The binder covered a patch of the type II restriction enzyme HgiCI where a helical surface and a short loop lie beside a pair of strands. It was a nanobody of 126 residues, and its variants were ranked one after another, each against the best design so far. All structures and effects on binding described here were predicted by computation, and none was measured.

Target sequence: MNYQRSFEDLEFNAIKWWPQELSATVAEASVLPILISSQDLFISILKLSGTHPEQIFDVINAAQISANLFLKHLVVLADYGGEMIKRLGKEFQEIFPRMDSTLEYYMNYTFKGEQYTYIFKKLPIKGLDNSKLAIDGKAIIEIKPLSDLYRDMIMILLYGSTTEQFNLAGLEKCEIGTILGKNEIIYTYITQKYLYVSRITNGANTNSLGQIAQTYVCDILSKYLPNDYSVTRNGKILLSDLNSQDSTKTSFDILVEFADKKVGIEVSFQVTTNSTIERKAGQARDRQNRMHAHYYWIAYVIDGAGNFERSGAVRAICRYSDCTVAYSESEIAVLAAFIQEKFNA

Starting nanobody: QVQLVESGGALVQPGGSLRLSCAASGFTFSSYWMRWYRQAPGKEREWVAAITSNGNSFTYEDSVKGRFTISRDDARNTVYLQMNSLKPEDTAVYYCAAERMTYKLDSFEITYYDHWGQGTQVTVSS

The two are predicted to dock like this:
């Protein structure tokens, strides 16, 4: 069994998104997993909506995605946060013109080079915010139908940058309508925006996603390893440094032990990019050397779309790792096989 | 039996007005986008105006903006084109069209449905 993985082999075996078994647990801590698990559906809707303006509403209904979840995708993608939504609500009547005959507000917008007029059905309303749109916290899991309010908001987020008032209330950010039906661009645009735009955390108490991931890995390892192996989260080992009097114990996300043999395991699952993987990569050579000096081994469980955008860091980890695997159960079974091989050899 | 029947085409003086009607039957009118097209002698057929199935969005070809108004009456299954300030260049056969799409998300398939009327002649002559 080859436990040394290239970046390419590791990425090929990666699930990149949350394991299905964890979806409910992580949903209690953050809205990000539900956005990621519905991302492919969101992309499909955008790909099919490029023929006519408002076609997207028919596609949303056919997809049976809740309107608030779809709107949250647009809010994240446009970086049109709650402060901008409140400002839009407060300034709505100053931004959008009103028809003389009906007193309805309207938006002139452009779709594929043609100018259209959209008549707002529900906006303006008092106190427009994320709460009224059910896009924050636990409210995101409520199934909201495609109401006139959601239609109005979606039209603004899609086409606001094409209106004459684009320089007001952040409407220049509302450009997603320009990529509808452009299949080659959509996937890259959305995944880059999700990786480089700020993370979504709204109103809920948040457990560490790292602890959730560690528990998942421990559970799978315990399933495949002999019962007399010790599998502990946040395990500590005393490792002596040749050039210091430092007696501080070294921590690992997971520690597997049998008799005098040990494997330290580092775990990283990041669907959005951050510096956590860079820090682990910077430490990888030193930690491997220190473990090998005591005749121990070090392994890594690396997954998440954000981590794979940091290819240099992941390559360094693969170089200074005795075994590197992704998050699927079959991948963690490979790690279990590595541990058994080293402990029985 | 699917039908779109245009009416209201006539001979009119420059600066005059006409209202075209298109009565629909044999399909669910409220599910369809409605469009007006025209074809002048020796020219390609061109779109003139469009209105979405719920009536919330509409658009016009540049040369008719401010002069023509599209509207729909779902209770009567009828789409209208009010034409004001008519010019000799507006002389054409005017066609009503209805459009709808259905979707299969798994296979990225779109099924397109369209229906066309027979047309009505509008002549603007001094």
């Amino acid at each position: 069994m080859n436990y040394q993985r290239s970046f390419e082999d590791l990425e090929f075996n990666a699930i990149k998104w949350w394991p299905q078994e964890l979806s409910a647990t992580v949903a209690e801590a953050s809205v990000l997993p539900i956005l990621i698990s519905s991302q492919d559906l969101f992309i499909s809707i955008l790909k099919l909506s490029g023929t006519h303006p408002e076609q997207i509403f028919d596609v949303i209904n056919a997809a049976q995605i809740s309107a608030n979840l779809f709107l949250k995708h647009l809010v994240v993608l446009a970086d049109y946060g709650g402060e901008m939504i409140k400002r839009l609500g407060k300034e709505f009547q100053e931004i959008f013109p009103r028809m003389d005959s009906t007193l309805e507000y309207y938006m002139n917008y452009t779709f594929k080079g043609e100018q259209y007029t959209y008549i707002f059905k529900k906006l303006p309303i008092k106190g427009l915010d994320n709460s009224k749109l059910a896009i924050d916290g636990k409210a995101i899991i409520e199934i909201k139908p495609l109401s006139d309010l959601y239609r109005d908001m979606i039209m603004i987020l899609l086409y606001g940058s094409t209106t004459e008032q684009f320089n007001l209330a952040g409407l220049e950010k509302c450009e997603i309508g320009t990529i509808l039906g452009k299949n080659e661009i959509i996937y890259t645009y959305i995944t880059q925006k999700y990786l480089y735009v700020s993370r979504i955390t709204n109103g809920a108490n948040t457990n560490s996603l790292g602890q959730i991931a560690q528990t998942y890995v421990c559970d799978i390892l315990s399933k495949y390893l002999p019962n007399d192996y010790s599998v502990t989260r946040n395990g500590k080992i005393l490792l002596s440094d040749l050039n210091s009097q430092d007696s501080t114990k070294t921590s690992f996300d997971i520690l597997v032990e049998f008799a005098d043999k040990k494997v330290g395991i580092e775990v990283s699952f990041q669907v959005t990019t951050n510096s956590t993987i860079e820090r682990k990569a910077g430490q990888a050579r030193d930690r491997q050397n220190r473990m090998h000096a005591h005749y121990y081994w070090i392994a890594y469980v690396i997954d998440g779309a954000g981590n794979f955008e940091r290819s240099g860091a992941v390559r360094a980890i693969c170089r200074y790792s005795d075994c590197t695997v992704a998050y699927s159960e079959s991948e963690i079974a490979v790690l279990a096989a590595f541990i058994q091989e080293k402990f029985n050899a | 039996q699917v039908q779109l029947v245009e009416s209201g085409g006539a001979l009119v003086q420059p600066g005059g007005s006409l209202r075209l009607s298109c009565a629909a039957s044999g399909f669910t009118f409220s599910s369809y986008w409605m469009r007006w097209y025209r074809q002048a002698p020796g020219k390609e057929r061109e779109w003139v105006a469009a209105i979405t199935s719920n009536g919330n969005s509409f658009t016009y070809e540049d040369s008719v903006k401010g002069r023509f108004t599209i509207s729909r009456d779902d209770a009567r299954n009828t789409v209208y084109l009010q034409m004001n300030s008519l010019k000799p260049e507006d002389t054409a056969v005017y066609y009503c069209a209805a459009e709808r799409m259905t979707y299969k998300l798994d296979s990225f398939e779109i099924t397109y449905y369209d229906h066309w009327g027979q047309g009505t002649q509008v002549t603007v002559s001094s």

Residues were numbered sequentially along each chain, not by an antibody scheme. In the starting model, the binder's CDR3 loop lay across the target from Ser44 to Ala63, while CDR1 met the target loop at His52 and Pro53. CDR2 contacted target Glu54 and formed backbone hydrogen bonds with the strand carrying Thr117 and Ile119.

The first candidate changed tyrosine 103 to leucine in CDR3, and predicted binding was weaker. The tyrosine had hydrogen-bonded to target Gln55 and rested against Gln55, Asp58 and Val59. With leucine the binder could not be placed reliably, so the idea that a smaller, nonaromatic side chain covered this surface poorly remained an inference.

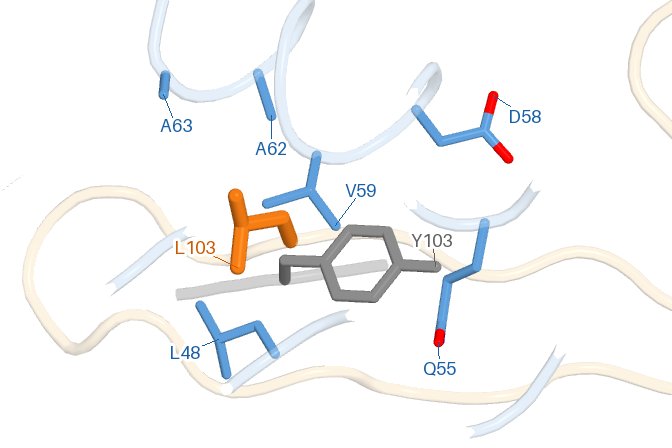
Tyrosine 103 to leucine, with the old side chain in gray, the new one in orange and target residues including Gln55, Asp58 and Val59 in blue. Throughout, dashed lines are the polar contacts of just the one model drawn; the description keeps to bonds found in a majority of the models.

Mutating arginine 35 to serine in CDR1 made computed binding go down. The arginine had only grazed target His52, and the mutant gave no dependable model of the complex, so the contacts did not explain the loss. The starting design was retained.

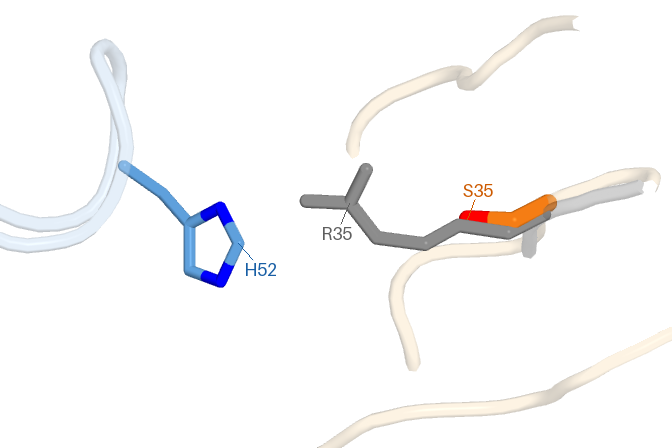
Arginine 35 to serine, beside target His52.

With tyrosine 103 changed to phenylalanine, the candidate outperformed the start in silico and became the best design so far. The ring gave up its contacts with target Gln55, including the hydrogen bond, kept Asp58 and Val59, and reached Leu48 and Ala62. Taken with the leucine result, this suggested that the largely nonpolar site suited an aromatic ring, preferably one without a hydroxyl.

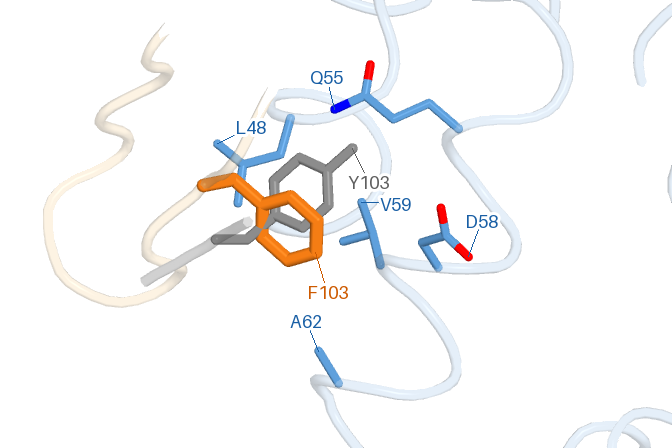
Tyrosine 103 to phenylalanine, among target Leu48, Gln55, Asp58, Val59 and Ala62.

Changing phenylalanine 108 to methionine, also in CDR3, left computed binding about the same, and the mutation was not kept. Methionine lay against target Ser44, Lys47 and Leu48 as the ring had, so a flexible nonpolar chain appeared to be an adequate substitute. Elsewhere, binder Thr52 picked up a hydrogen bond to target Glu54.

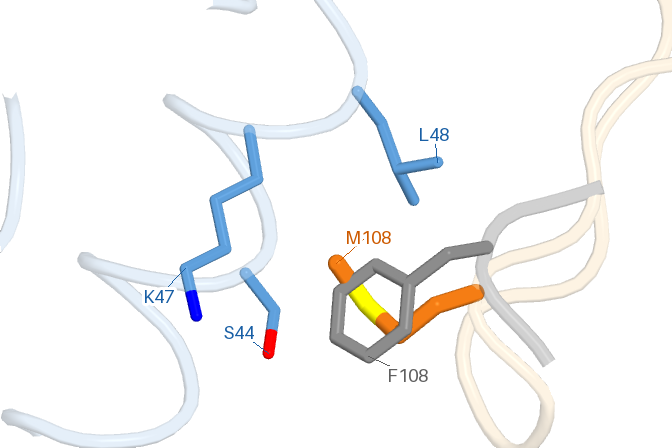
Phenylalanine 108 to methionine, with target Ser44, Lys47 and Leu48.

The mutation of phenylalanine 108 to leucine gave stronger predicted binding and was carried forward. Leucine stayed against target Ser44 and Leu48 but no longer met Lys47. Since methionine had only matched phenylalanine, a compact, branched shape may have fitted this helix better than a ring or a long chain.

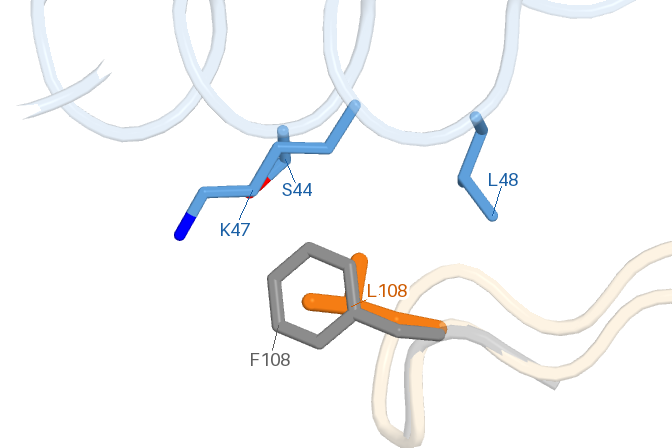
Phenylalanine 108 to leucine, with target Ser44, Lys47 and Leu48.

The next candidate combined two CDR3 mutations, methionine 101 to phenylalanine and lysine 104 to glutamate. It was far superior by the score, and both were kept. Methionine had leaned on target Thr51, His52 and Gln55, whereas Phe101 lay against Thr51 and His52 and hydrogen-bonded to Gln55 through its backbone. Binder residue 104 only brushed target Leu48, before and after. The ring may have seated better on the loop, or the charge reversal may have helped at longer range, but neither mutation was tested alone.

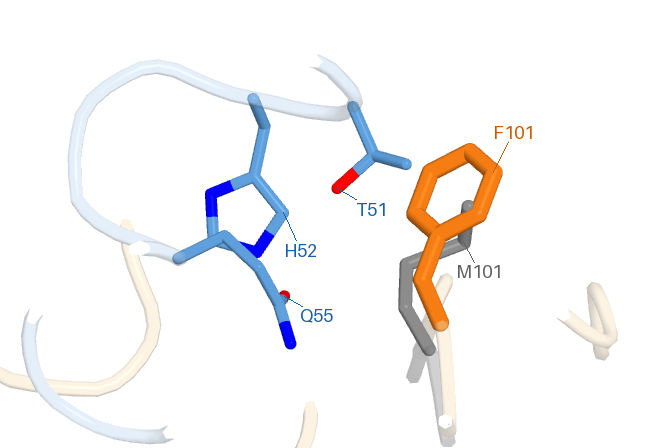
Methionine 101 to phenylalanine, near target Thr51, His52 and Gln55.

In CDR2, changing asparagine 54 to tyrosine made no appreciable difference to predicted binding and was set aside. The asparagine had hydrogen-bonded to target Glu54. Tyrosine instead spread over target Glu54, Phe57, Asp58 and Arg151 and bonded to Asp58. Meanwhile, binder Trp33 gained contact with target Pro53, but binder Ser57 lost its packing against Glu54 and binder Lys65 its bond to target Gln115. These gains and losses may have cancelled.

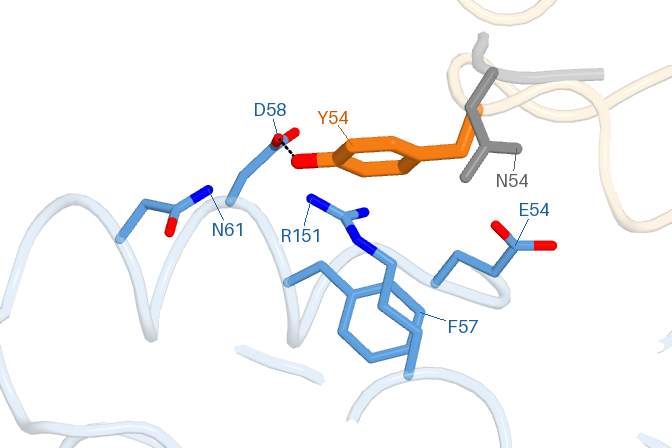
Asparagine 54 to tyrosine, with target Glu54, Phe57, Asp58 and Arg151.

When phenylalanine 58 was mutated to threonine in CDR2, computed binding went down sharply. The phenylalanine had paired its backbone with target Thr117 and laid its ring over Thr117 and Ile119. No reliable arrangement emerged for the mutant. Threonine can make the same backbone bond, so the ring's nonpolar cover of the strand was probably what was missed, and Phe58 stayed.

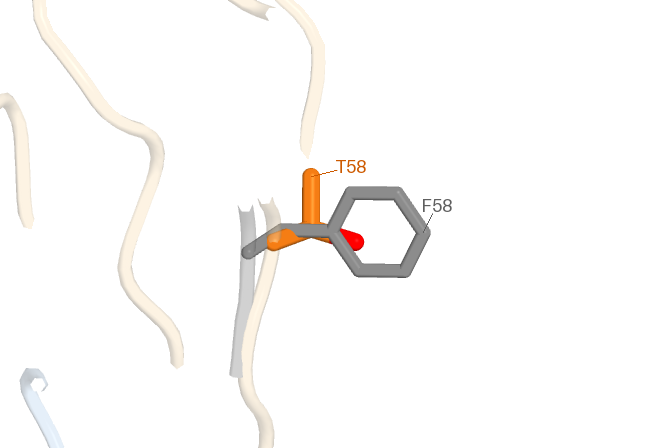
Phenylalanine 58 to threonine, with the earlier binder superimposed on the new pose and no target residue near enough to be drawn.

A candidate changing asparagine 54 to serine slightly outperformed the best design so far in silico and replaced it. Serine preserved the hydrogen bond to target Glu54, as suits a small hydroxyl beside a carboxylate, while binder Ser57 lost its packing against that residue. The contacts offered no clear reason for the small gain.

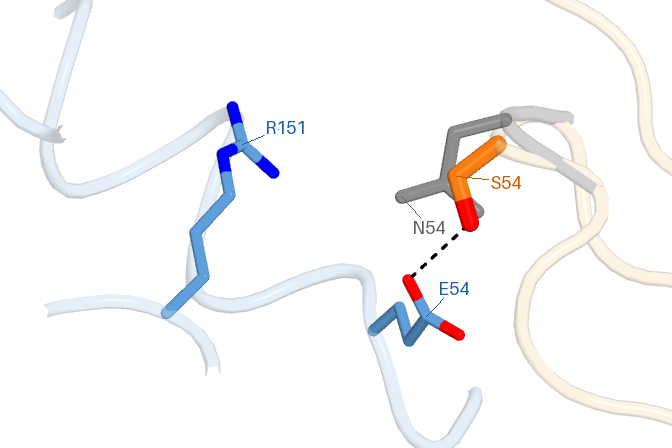
Asparagine 54 to serine, near target Glu54 and Arg151.

Mutating threonine 52 to tyrosine in CDR2 made predicted binding much weaker, and the candidate was dropped. The threonine had hydrogen-bonded to target Glu54. Tyrosine instead pressed against target His52, Pro53 and Tyr116 and bonded to Tyr116, and further contacts appeared elsewhere. The added contacts evidently did not mean a better fit, perhaps because the bulky ring strained its surroundings.

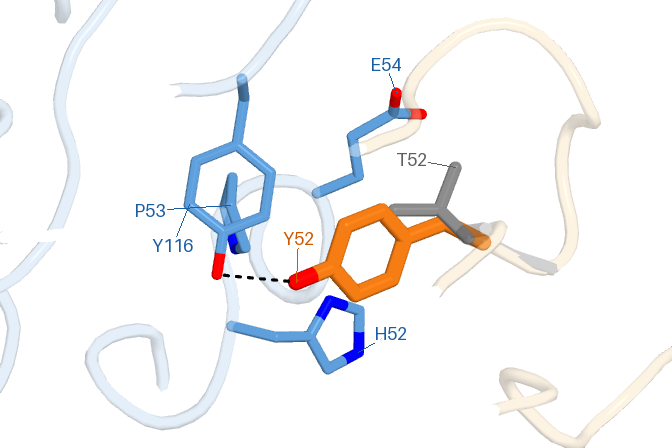
Threonine 52 to tyrosine, among target His52, Pro53, Glu54 and Tyr116.

Changing threonine 52 to arginine gave a candidate that was far inferior by the score and was also dropped. Arginine might in principle have replaced the threonine's hydrogen bond with a salt bridge to target Glu54, but the complex could not be modelled with confidence. As with tyrosine, lack of room was a plausible cause.

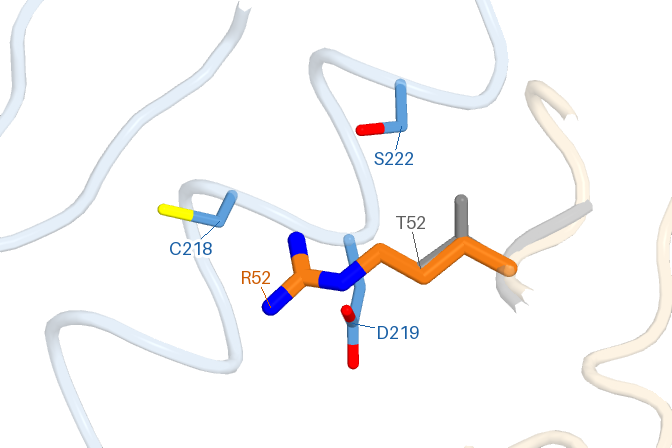
Threonine 52 to arginine, with the earlier binder superimposed on the new pose and target Cys218, Asp219 and Ser222 drawn.

With threonine 52 mutated to serine, computed binding held level, so threonine remained. Serine kept the hydrogen bond to target Glu54, which suggested that the threonine's methyl group contributed little. New contacts elsewhere, including a bond from binder Asn56 to target Lys121, brought no evident benefit.

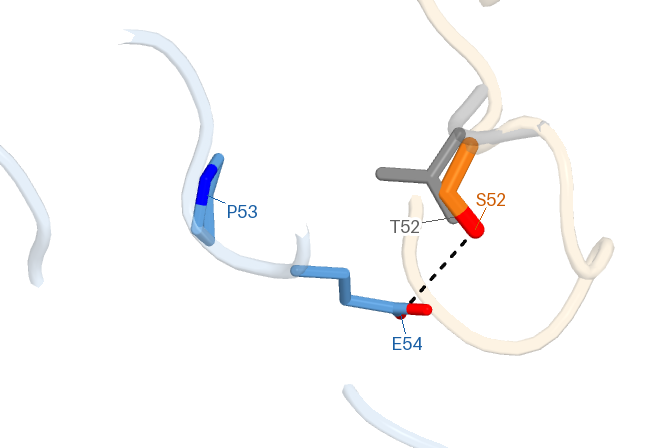
Threonine 52 to serine, beside target Pro53 and Glu54.

After the mutation of threonine 52 to alanine, computed binding went up slightly, and alanine was carried forward. It lost the hydrogen bond and made only glancing contact with target Glu54. However, binder Ser57 settled against Glu54 again, and binder Glu99 gained packing and a hydrogen bond with target His52. Across the substitutions at this position, small size seemed to matter more than the hydrogen bond.

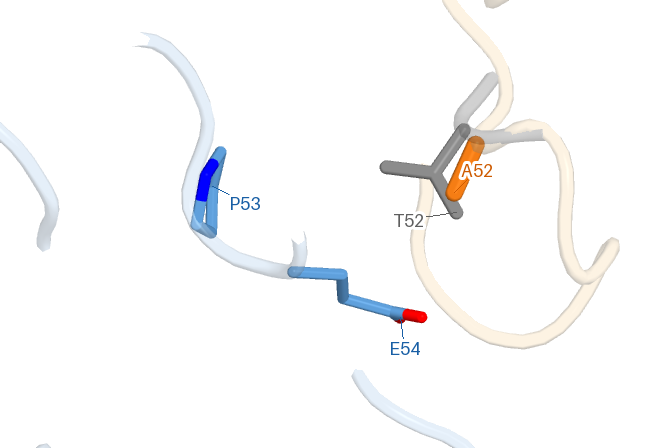
Threonine 52 to alanine, beside target Pro53 and Glu54.

The candidate changing phenylalanine 101 to tyrosine performed on a par with the best design so far in silico and was not adopted. Both rings rested on target Thr51 and His52, and the backbone bond to Gln55 persisted. The added hydroxyl found no partner on the target and appeared merely tolerated.

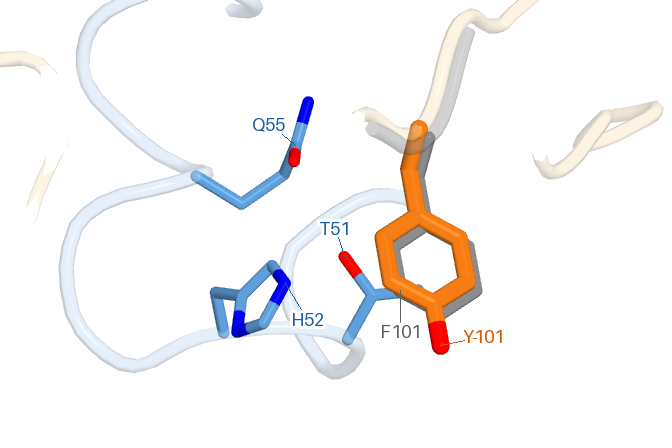
Phenylalanine 101 to tyrosine, near target Thr51, His52 and Gln55.

Mutating asparagine 56 to methionine in CDR2 left predicted binding essentially unchanged, and asparagine was retained. Either side chain lay along target Tyr118 and Lys121, and the backbone pairing with Ile119 survived, which may explain the tolerance. Binder Trp47 gained contact with target Glu114, while binder Glu99 and Phe101 lost theirs with target His52.

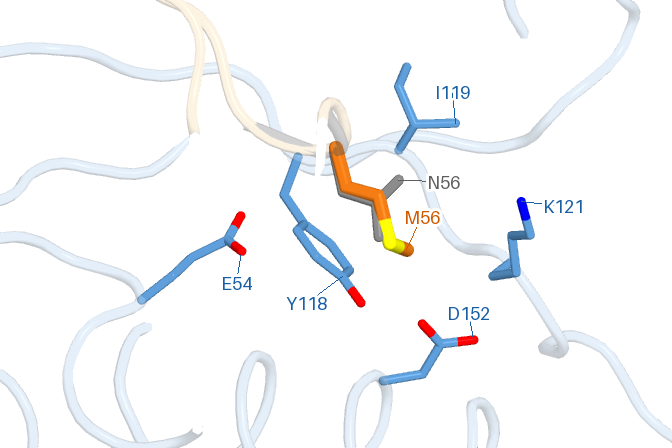
Asparagine 56 to methionine, with target residues including Tyr118, Ile119 and Lys121.

The best design overall was the candidate that introduced Ala52, which also carried Ser54, Phe101, Phe103, Glu104 and Leu108. Its predicted binding was far stronger than that of the start, and its interface was modelled with confidence.

Final nanobody: QVQLVESGGALVQPGGSLRLSCAASGFTFSSYWMRWYRQAPGKEREWVAAIASSGNSFTYEDSVKGRFTISRDDARNTVYLQMNSLKPEDTAVYYCAAERFTFELDSLEITYYDHWGQGTQVTVSS

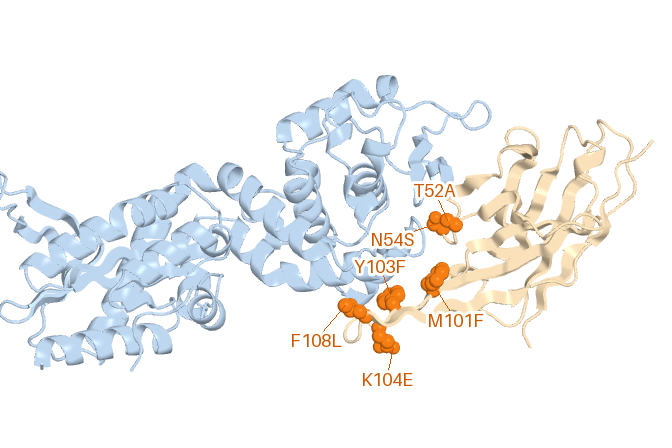
The whole final complex, with the target in pale blue, the binder in pale orange and the side chains that differ from the start as orange spheres.

On the target's helices and adjoining loop, the predictions favored a nonpolar CDR3 face. This meant phenylalanine at binder position 103 over target Leu48, Val59 and Ala62, and leucine at 108 against target Ser44 and Leu48, with the unvaried binder Leu105 and Ile110 also gathered around Leu48. Phenylalanine and tyrosine served about equally at 101, although the large gain belonged jointly to Phe101 and Glu104. Binder Trp33 and Glu99, also unvaried, hydrogen-bonded to target His52.

In CDR2, the predictions favored backbone pairing with the target strand through binder positions 56 and 58, with phenylalanine kept at 58 and either asparagine or methionine at 56. Near target Glu54 they favored a small residue at binder position 52 and, narrowly, serine at 54. They disfavored bulky side chains at 52, loss of the ring at 58 or 103, and serine in place of binder Arg35. Extra contacts or hydrogen bonds alone were a poor guide to stronger predicted binding.